A binder for this site on the Peptidase S24/S26A/S26B/S26C domain-containing protein faces a mixed chemical problem. Nonpolar side chains, charged groups and backbone amides lie close together across strands and loops, and covering one kind must not leave another without a partner. Every structure and verdict here reflects a computational model's reading of the interface rather than a laboratory measurement.

Target sequence: MAFRTEWLRKEGLKPERLAVIRAKGDSMEPTISDNDIILLHMANGEAPRDGLHVIRMEGGLFVKRLQFSPLGDVKVVSDNPTYQSWEFTKEQRADLHVVGRVVWAGKKF

Starting nanobody: EVQLVESGGGLVQAGGSLRLSCAASGFTFNDYLMDWYRQAPGKQRVVVASILDNGASNYSNSVKGRFTISRDNAKNTVYLQMNSLKPEDTAVYYCAAADLKDLSPDGLDYWGQGTQVTVSS

Predicted complex (target, then binder):
Amino acid sequence: MAFRTEWLRKEGLKPERLAVIRAKGDSMEPTISDNDIILLHMANGEAPRDGLHVIRMEGGLFVKRLQFSPLGDVKVVSDNPTYQSWEFTKEQRADLHVVGRVVWAGKKF
Amino acid sequence: EVQLVESGGGLVQAGGSLRLSCAASGFTFNDYLMDWYRQAPGKQRVVVASILDNGASNYSNSVKGRFTISRDNAKNTVYLQMNSLKPEDTAVYYCAAADLKDLSPDGLDYWGQGTQVTVSS
């Protein structure tokens, strides 16, 4: 899979920080389905913000949605509502390892 | 059989340096994100640094600017250079691998046995 250099430049993405990953399972249905391809842009010191991210936890790498409150708390959400969400206070979120942001996703047919 | 074998731990004075190594075998090294975790006495195991197959890396806030993760894909080895060590860096350090090419709810990660790092004041 190739992404045009112009698109990367317009989006502020560094090619050397990108990884292509295949999603498995249904924890992010309907947003991301089994076998979808996602493009991860690894974080390099920037604060994470609302949106889809890859999180590193014991057990592997996981796609989750981060939602930040005005007070700096963060909710870690699977878009499939049958999966549990987690909440981290501002003080606890240092324990959350955000590998990077999901910047593109494509369906595999 | 998958193996991750850490080495390079030990006792060091505050302000000193250590370099940890982790030799990996039994899986396709280039398909995995590699990371270092640490577990301080009485604490949960937490990630310290992670590195993608292409060398892109990130760090926990507590170690940024002091620790450097690197990997040698030809030797199937990941390293952690630890500089300006502090007593709060005292922990068992674990090498870990997570499948980067196939995110799965039953996903694979692998763990080493750990190496002790002790930083005296």

Numbering is sequential along each chain, not by an antibody scheme, and all edits are in the binder.

At the outset, binder Leu33, Leu52, Leu100 and Leu103 cover a nonpolar surface formed by target Ala19, Ile21, Met42, Leu61 and Val99. Binder Asp35 and Asp109 form salt bridges with target Arg56, while binder Arg45 pairs with target Glu58. The binder's CDR3 loop also hydrogen bonds to the target backbone at Arg22 and Lys24. This design is the first baseline, the running best against which an edit is judged.

## Round 1: Position 107

The CDR3 edit p.Gly107Thr scores level with the baseline and is not kept. Threonine, like glycine, only grazes target Gly59, so the added side chain finds little to do. Elsewhere, binder Asn58 loses its hydrogen bond to target His97 without evident cost.

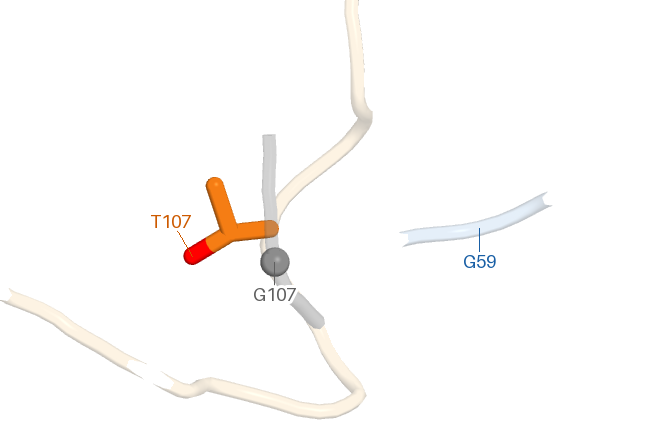
The p.Gly107Thr edit beside target Gly59, with the old side chain in gray, the new in orange and target residues in blue. Dashes in these pictures mark polar contacts in a single prediction; the description keeps to bonds found in a majority of the models.

## Round 2: Position 58

In CDR2, p.Asn58Phe is disfavored by the calculation. Asparagine rests on target Met42 and hydrogen bonds to target His97 and the backbone of Val98 and Val99. Phenylalanine covers much the same patch but cannot make those bonds, which probably explains the decline. Binder Ala56 also loses contact with target Arg17.

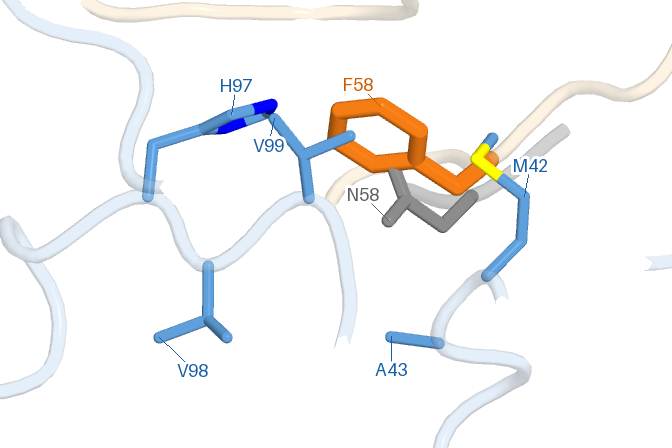
The p.Asn58Phe edit with target Met42, His97, Val98 and Val99.

## Round 3: Position 103

The edit p.Leu103Tyr is predicted to weaken binding. This CDR3 leucine lies against target Ile21 and Leu61 while its backbone pairs with target Arg22 and Lys24. Tyrosine retains only a glancing contact with that lysine, which binder Asp102 no longer rests against. The larger, more polar ring apparently cannot take leucine's place without disturbing the backbone pairing.

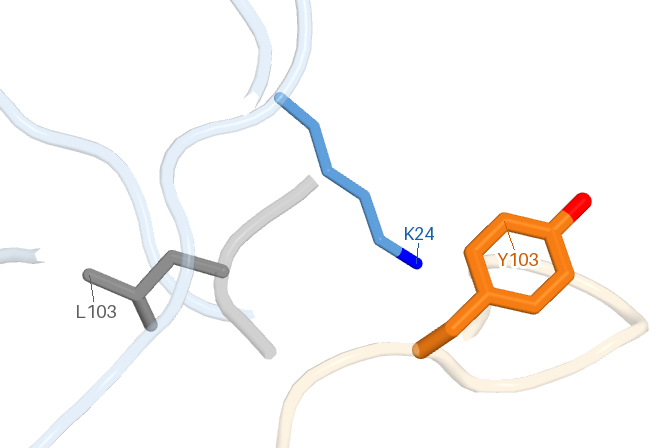
The p.Leu103Tyr edit near target Lys24, with the old binder superposed on the new pose.

## Round 4: Position 56

With p.Ala56Phe, the design scores far below the baseline. The CDR2 alanine sits against target Arg17 and Met42, whereas the variant cannot be placed reliably on the target. Crowding by the ring is plausible, but there are no dependable contacts to show it.

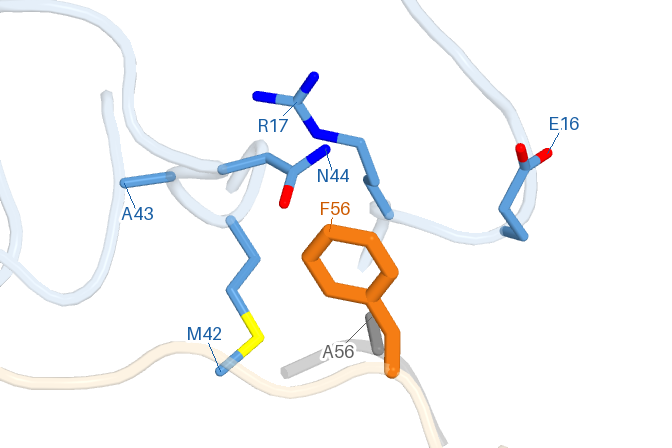
The p.Ala56Phe edit with target Glu16, Arg17 and Met42.

## Round 5: Position 52

The calculation strongly disfavors p.Leu52Trp. Leucine in this CDR2 position meets target Ala19 and Met42, a natural match for an aliphatic side chain. With tryptophan, no trustworthy arrangement of the complex emerges, perhaps because the rigid indole does not fit the space that leucine fills.

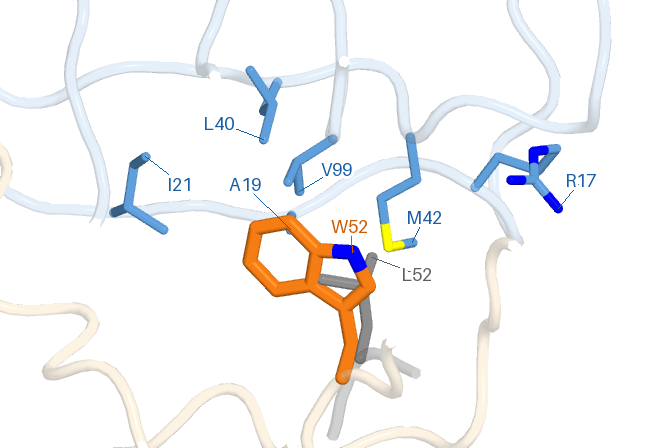
The p.Leu52Trp edit among target Ala19, Ile21, Leu40 and Met42.

## Round 6: Position 33

The CDR1 edit p.Leu33His is far inferior by the score. Leucine contacts target Leu61 and Val99, and replacing it leaves the binding geometry uncertain. Those hydrocarbon side chains offer no partners for histidine's ring nitrogens, a likely source of the penalty.

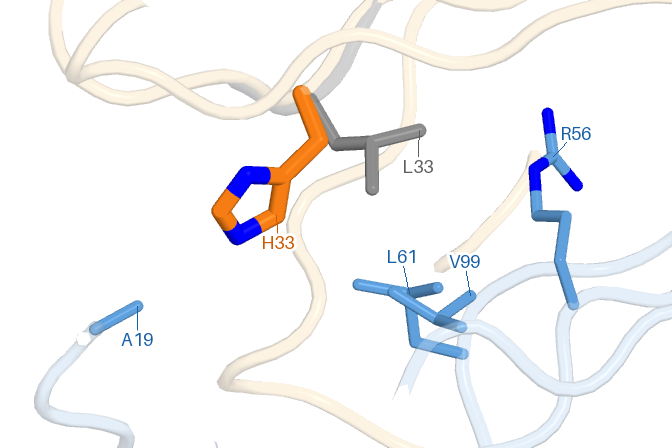
The p.Leu33His variant superposed on the earlier pose, with target Ala19, Arg56, Leu61 and Val99.

## Round 7: Position 56

The edit p.Ala56Val scores below the baseline. Valine touches target Arg17 and Met42 just as alanine does, so the contacts do not explain the difference. Branching close to the backbone may be awkward in this part of CDR2.

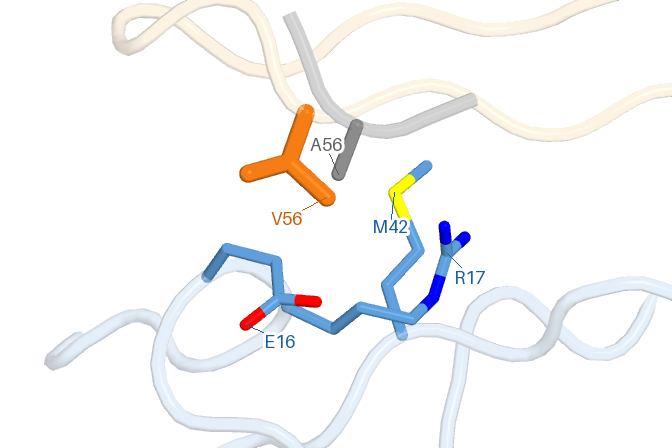
The p.Ala56Val edit beside target Glu16, Arg17 and Met42.

## Round 8: Position 56

Weaker binding is predicted for p.Ala56Trp. Tryptophan leaves target Arg17, keeps Met42, reaches Ala43 and Val99, and hydrogen bonds to the Ala43 backbone. Binder Leu100 and Leu103 gain contact with target Leu61 and Val54, respectively.

However, binder Leu33 separates from target Leu61, binder Asn58 leaves target Met42, and binder Asn54 loses its bond to the backbone of target Leu18. The indole seems to find room at the expense of the existing fit.

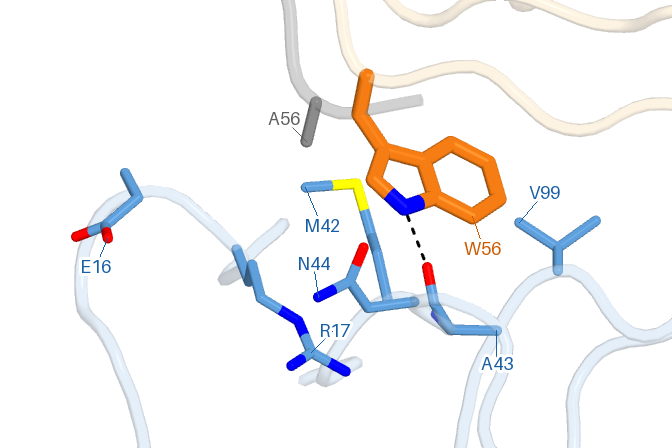
The p.Ala56Trp edit with target Arg17, Met42, Ala43 and Val99.

## Round 9: Position 57

The CDR2 edit p.Ser57Asp is favored by the calculation and enters the baseline. Serine only skims target Met42, Ala43 and Asn44, whereas aspartate hydrogen bonds through its own backbone to target Arg17. A negative charge near that arginine may also help, although no salt bridge appears in this model. The gain comes despite loss of the bond between binder Asn58 and target His97.

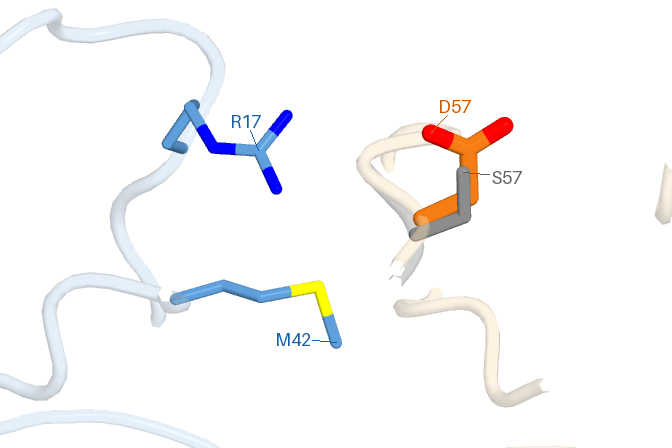
The p.Ser57Asp edit near target Arg17 and Met42.

## Round 10: Position 105

Against the baseline carrying Asp57, p.Pro105Tyr is inferior by the score. Proline lies on target Gly25, while tyrosine merely brushes target Phe62. Target Arg22 loses its backbone bond to binder Lys101 and a salt bridge to binder Asp102. New packing elsewhere, on target Lys24, Met42 and Val63, does not compensate. Proline may help hold CDR3 in a shape suited to the target strand.

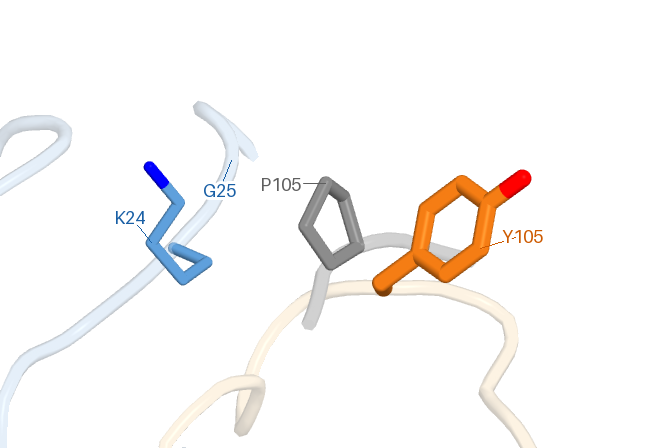
The p.Pro105Tyr edit beside target Lys24 and Gly25.

## Round 11: Position 35

The edit p.Asp35Met is predicted to weaken binding greatly. The CDR1 aspartate forms a salt bridge with target Arg56, and the methionine variant has no reliable docking position. A neutral side chain presumably leaves the arginine's charge poorly compensated within the interface.

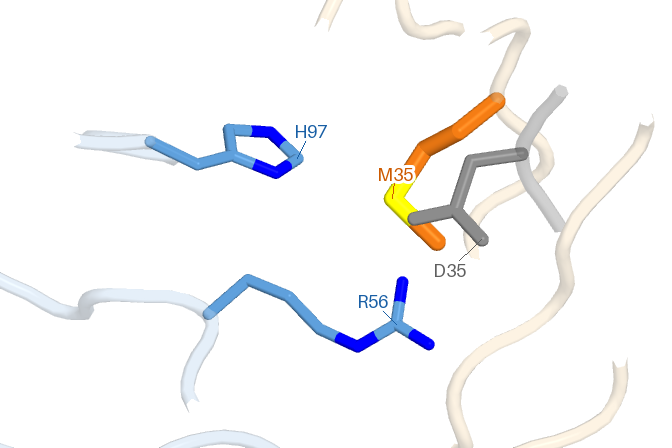
The p.Asp35Met edit with target Arg56 and His97.

## Round 12: Position 108

The calculation is indifferent to p.Leu108His, and the baseline stands. Leucine makes marginal contact with target Gly59, while histidine forms a backbone-to-backbone hydrogen bond with it. That bond does not use the imidazole, which suggests that the side chain matters little at this point in CDR3.

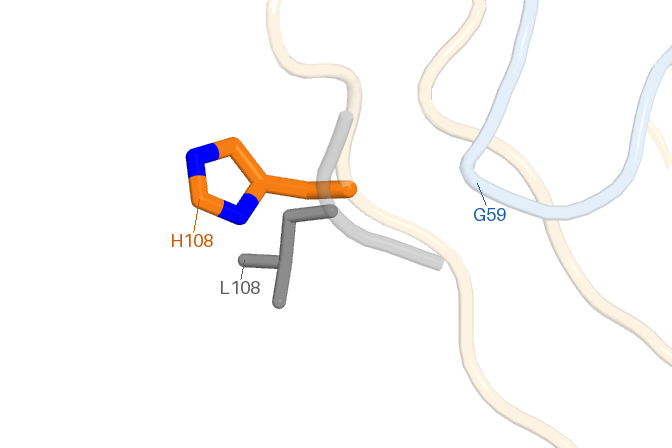
The p.Leu108His edit near target Gly59.

## Round 13: Position 56

The variant with p.Ala56Leu scores below the baseline. Alanine now contacts only target Arg17, and leucine adds target Met42. Other gains involve target His97, Val63 and Ser27. Yet binder Asn54 loses its bond to the backbone of target Leu18, and binder Lys101 and Asp102 lose their polar links to target Arg22. The added contacts appear to be worth less than those they displace.

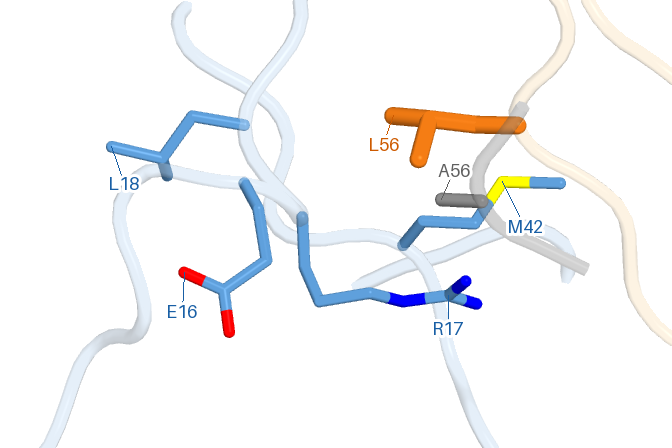
The p.Ala56Leu edit with target Glu16, Arg17, Leu18 and Met42.

## Round 14: Position 52

The edit p.Leu52Thr is heavily disfavored by the calculation. Both residues touch target Met42, and neighboring positions even gain contacts, including a salt bridge from binder Asp57 to target Arg17. The contacts therefore do not account for the drop. Taken with the tryptophan result, it suggests a need for leucine's particular size and nonpolar character.

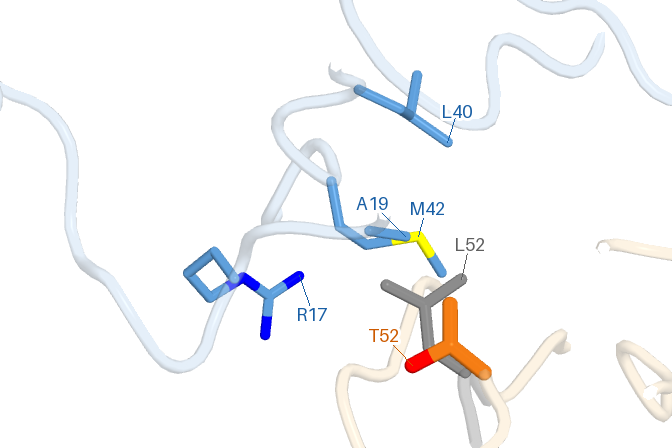
The p.Leu52Thr edit among target Arg17, Ala19, Leu40 and Met42.

## Round 15: Position 98

At the base of CDR3, p.Ala98Ile scores far below the baseline. Isoleucine keeps alanine's contacts with target Arg56, Gly60 and Leu61. However, binder Asp109 loses its bond to the backbone of target Gly59 and its packing on Gly60, and binder Trp111 parts from target Glu58. The extra bulk may push this target loop away, outweighing new contacts from binder Tyr37 to target Arg56 and from binder Val46 to target Asp95.

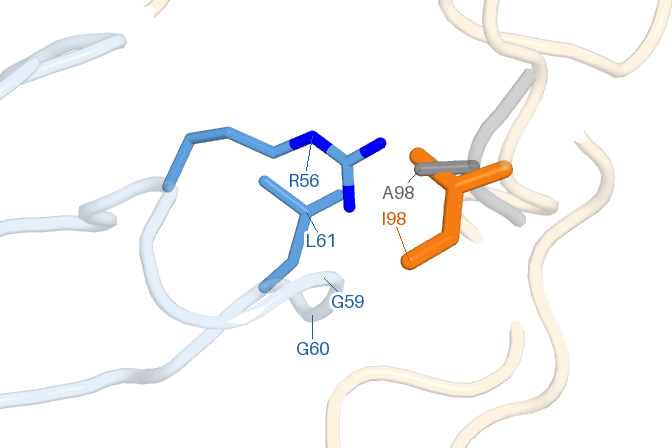
The p.Ala98Ile edit with target Arg56, Gly59, Gly60 and Leu61.

## Round 16: Position 108

Predicted binding is essentially unchanged by p.Leu108Thr, so the edit is not retained. Threonine, like leucine, scarcely reaches target Gly59. Together with the histidine variant, this points to a tolerant position on the fringe of the interface.

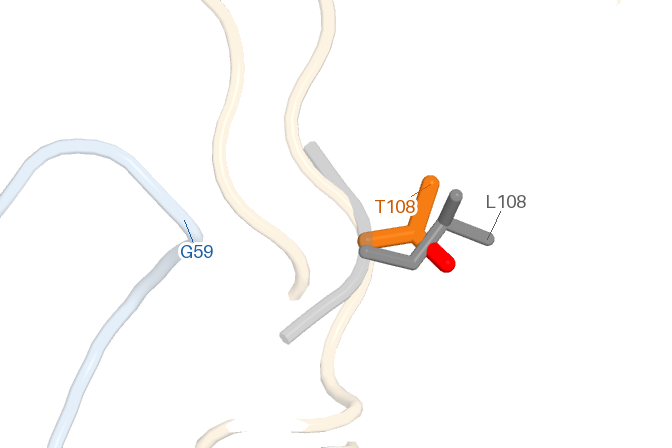
The p.Leu108Thr edit beside target Gly59.

## Round 17: Position 104

The CDR3 edit p.Ser104Trp is predicted to strengthen binding and joins Asp57 in the baseline. Serine hardly meets target Lys24, whereas tryptophan settles against it, with no contacts lost elsewhere. An indole can cover lysine's hydrocarbon chain and attract its positive charge, and either effect could contribute here.

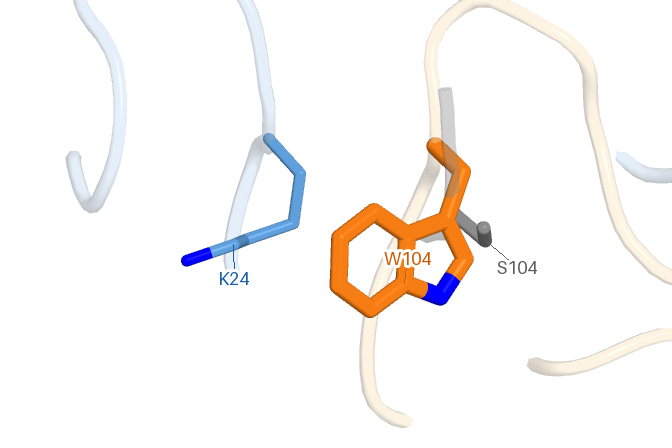
The p.Ser104Trp edit beside target Lys24.

## Round 18: Position 50

In CDR2, p.Ser50Tyr is far inferior by the score. Serine hydrogen bonds to target His97 in the current baseline. Tyrosine instead presses on target Met42, His97 and Val99 and bonds to the Val98 backbone. Binder Tyr37 trades its packing on target Arg56 for a bond to His97, binder Leu33 leaves target Leu61, and the salt bridge from binder Arg45 to target Glu58 breaks. The ring may act as a wedge between the surfaces.

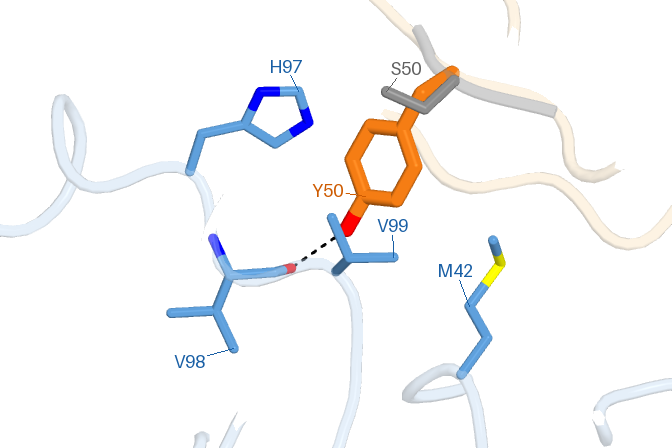
The p.Ser50Tyr edit with target Met42, His97, Val98 and Val99.

## Round 19: Position 56

Applied to the baseline containing Asp57 and Trp104, p.Ala56Phe is strongly disfavored by the calculation. Alanine rests against target Arg17, while the phenylalanine variant again yields no dependable complex. The retained edits evidently do not make the ring acceptable.

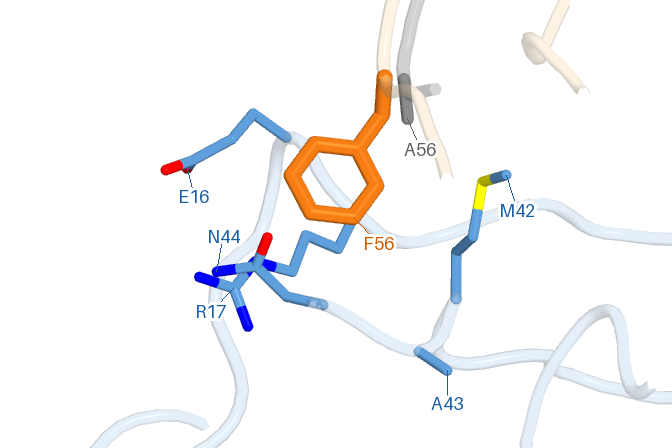
The p.Ala56Phe edit near target Glu16, Arg17, Met42, Ala43 and Asn44.

## What the predictions favor

The best design carries p.Ser57Asp and p.Ser104Trp. It scores far above the starting nanobody, and its interface is predicted with confidence.

Final sequence: EVQLVESGGGLVQAGGSLRLSCAASGFTFNDYLMDWYRQAPGKQRVVVASILDNGADNYSNSVKGRFTISRDNAKNTVYLQMNSLKPEDTAVYYCAAADLKDLWPDGLDYWGQGTQVTVSS

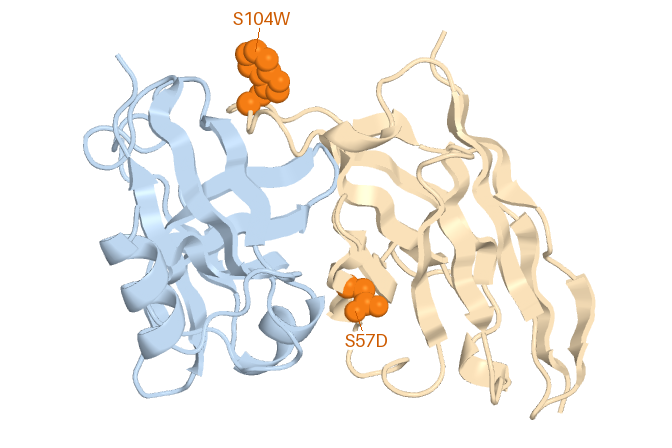
The whole final complex, with the target in pale blue, the binder in pale orange and the side chains changed from the start as orange spheres.

The predictions favor an aliphatic center, with binder Leu33, Leu52 and Leu103 covering target Ile21, Met42, Val54, Leu61 and Val99. Around it, they favor matched polar groups: binder Asp35, accompanied by Asp109, at target Arg56, and a CDR3 backbone paired with target Arg22 and Lys24. Proline is preferred to tyrosine at binder position 105, and asparagine to phenylalanine at 58.

Small side chains are preferred at binder Ser50, Ala56 and Ala98. Every larger residue tried at 56 fares worse, though the penalty does not simply follow size. Binder positions 107 and 108 tolerate the replacements tried but gain nothing from them.

The predicted gains come where the original side chain makes little contact and a basic target residue lies nearby: aspartate at binder position 57 by target Arg17, and tryptophan at 104 against target Lys24. What the predictions argue against is polarity in the aliphatic center, loss of the charge at binder Asp35, and bulk that creates new contacts by displacing established ones.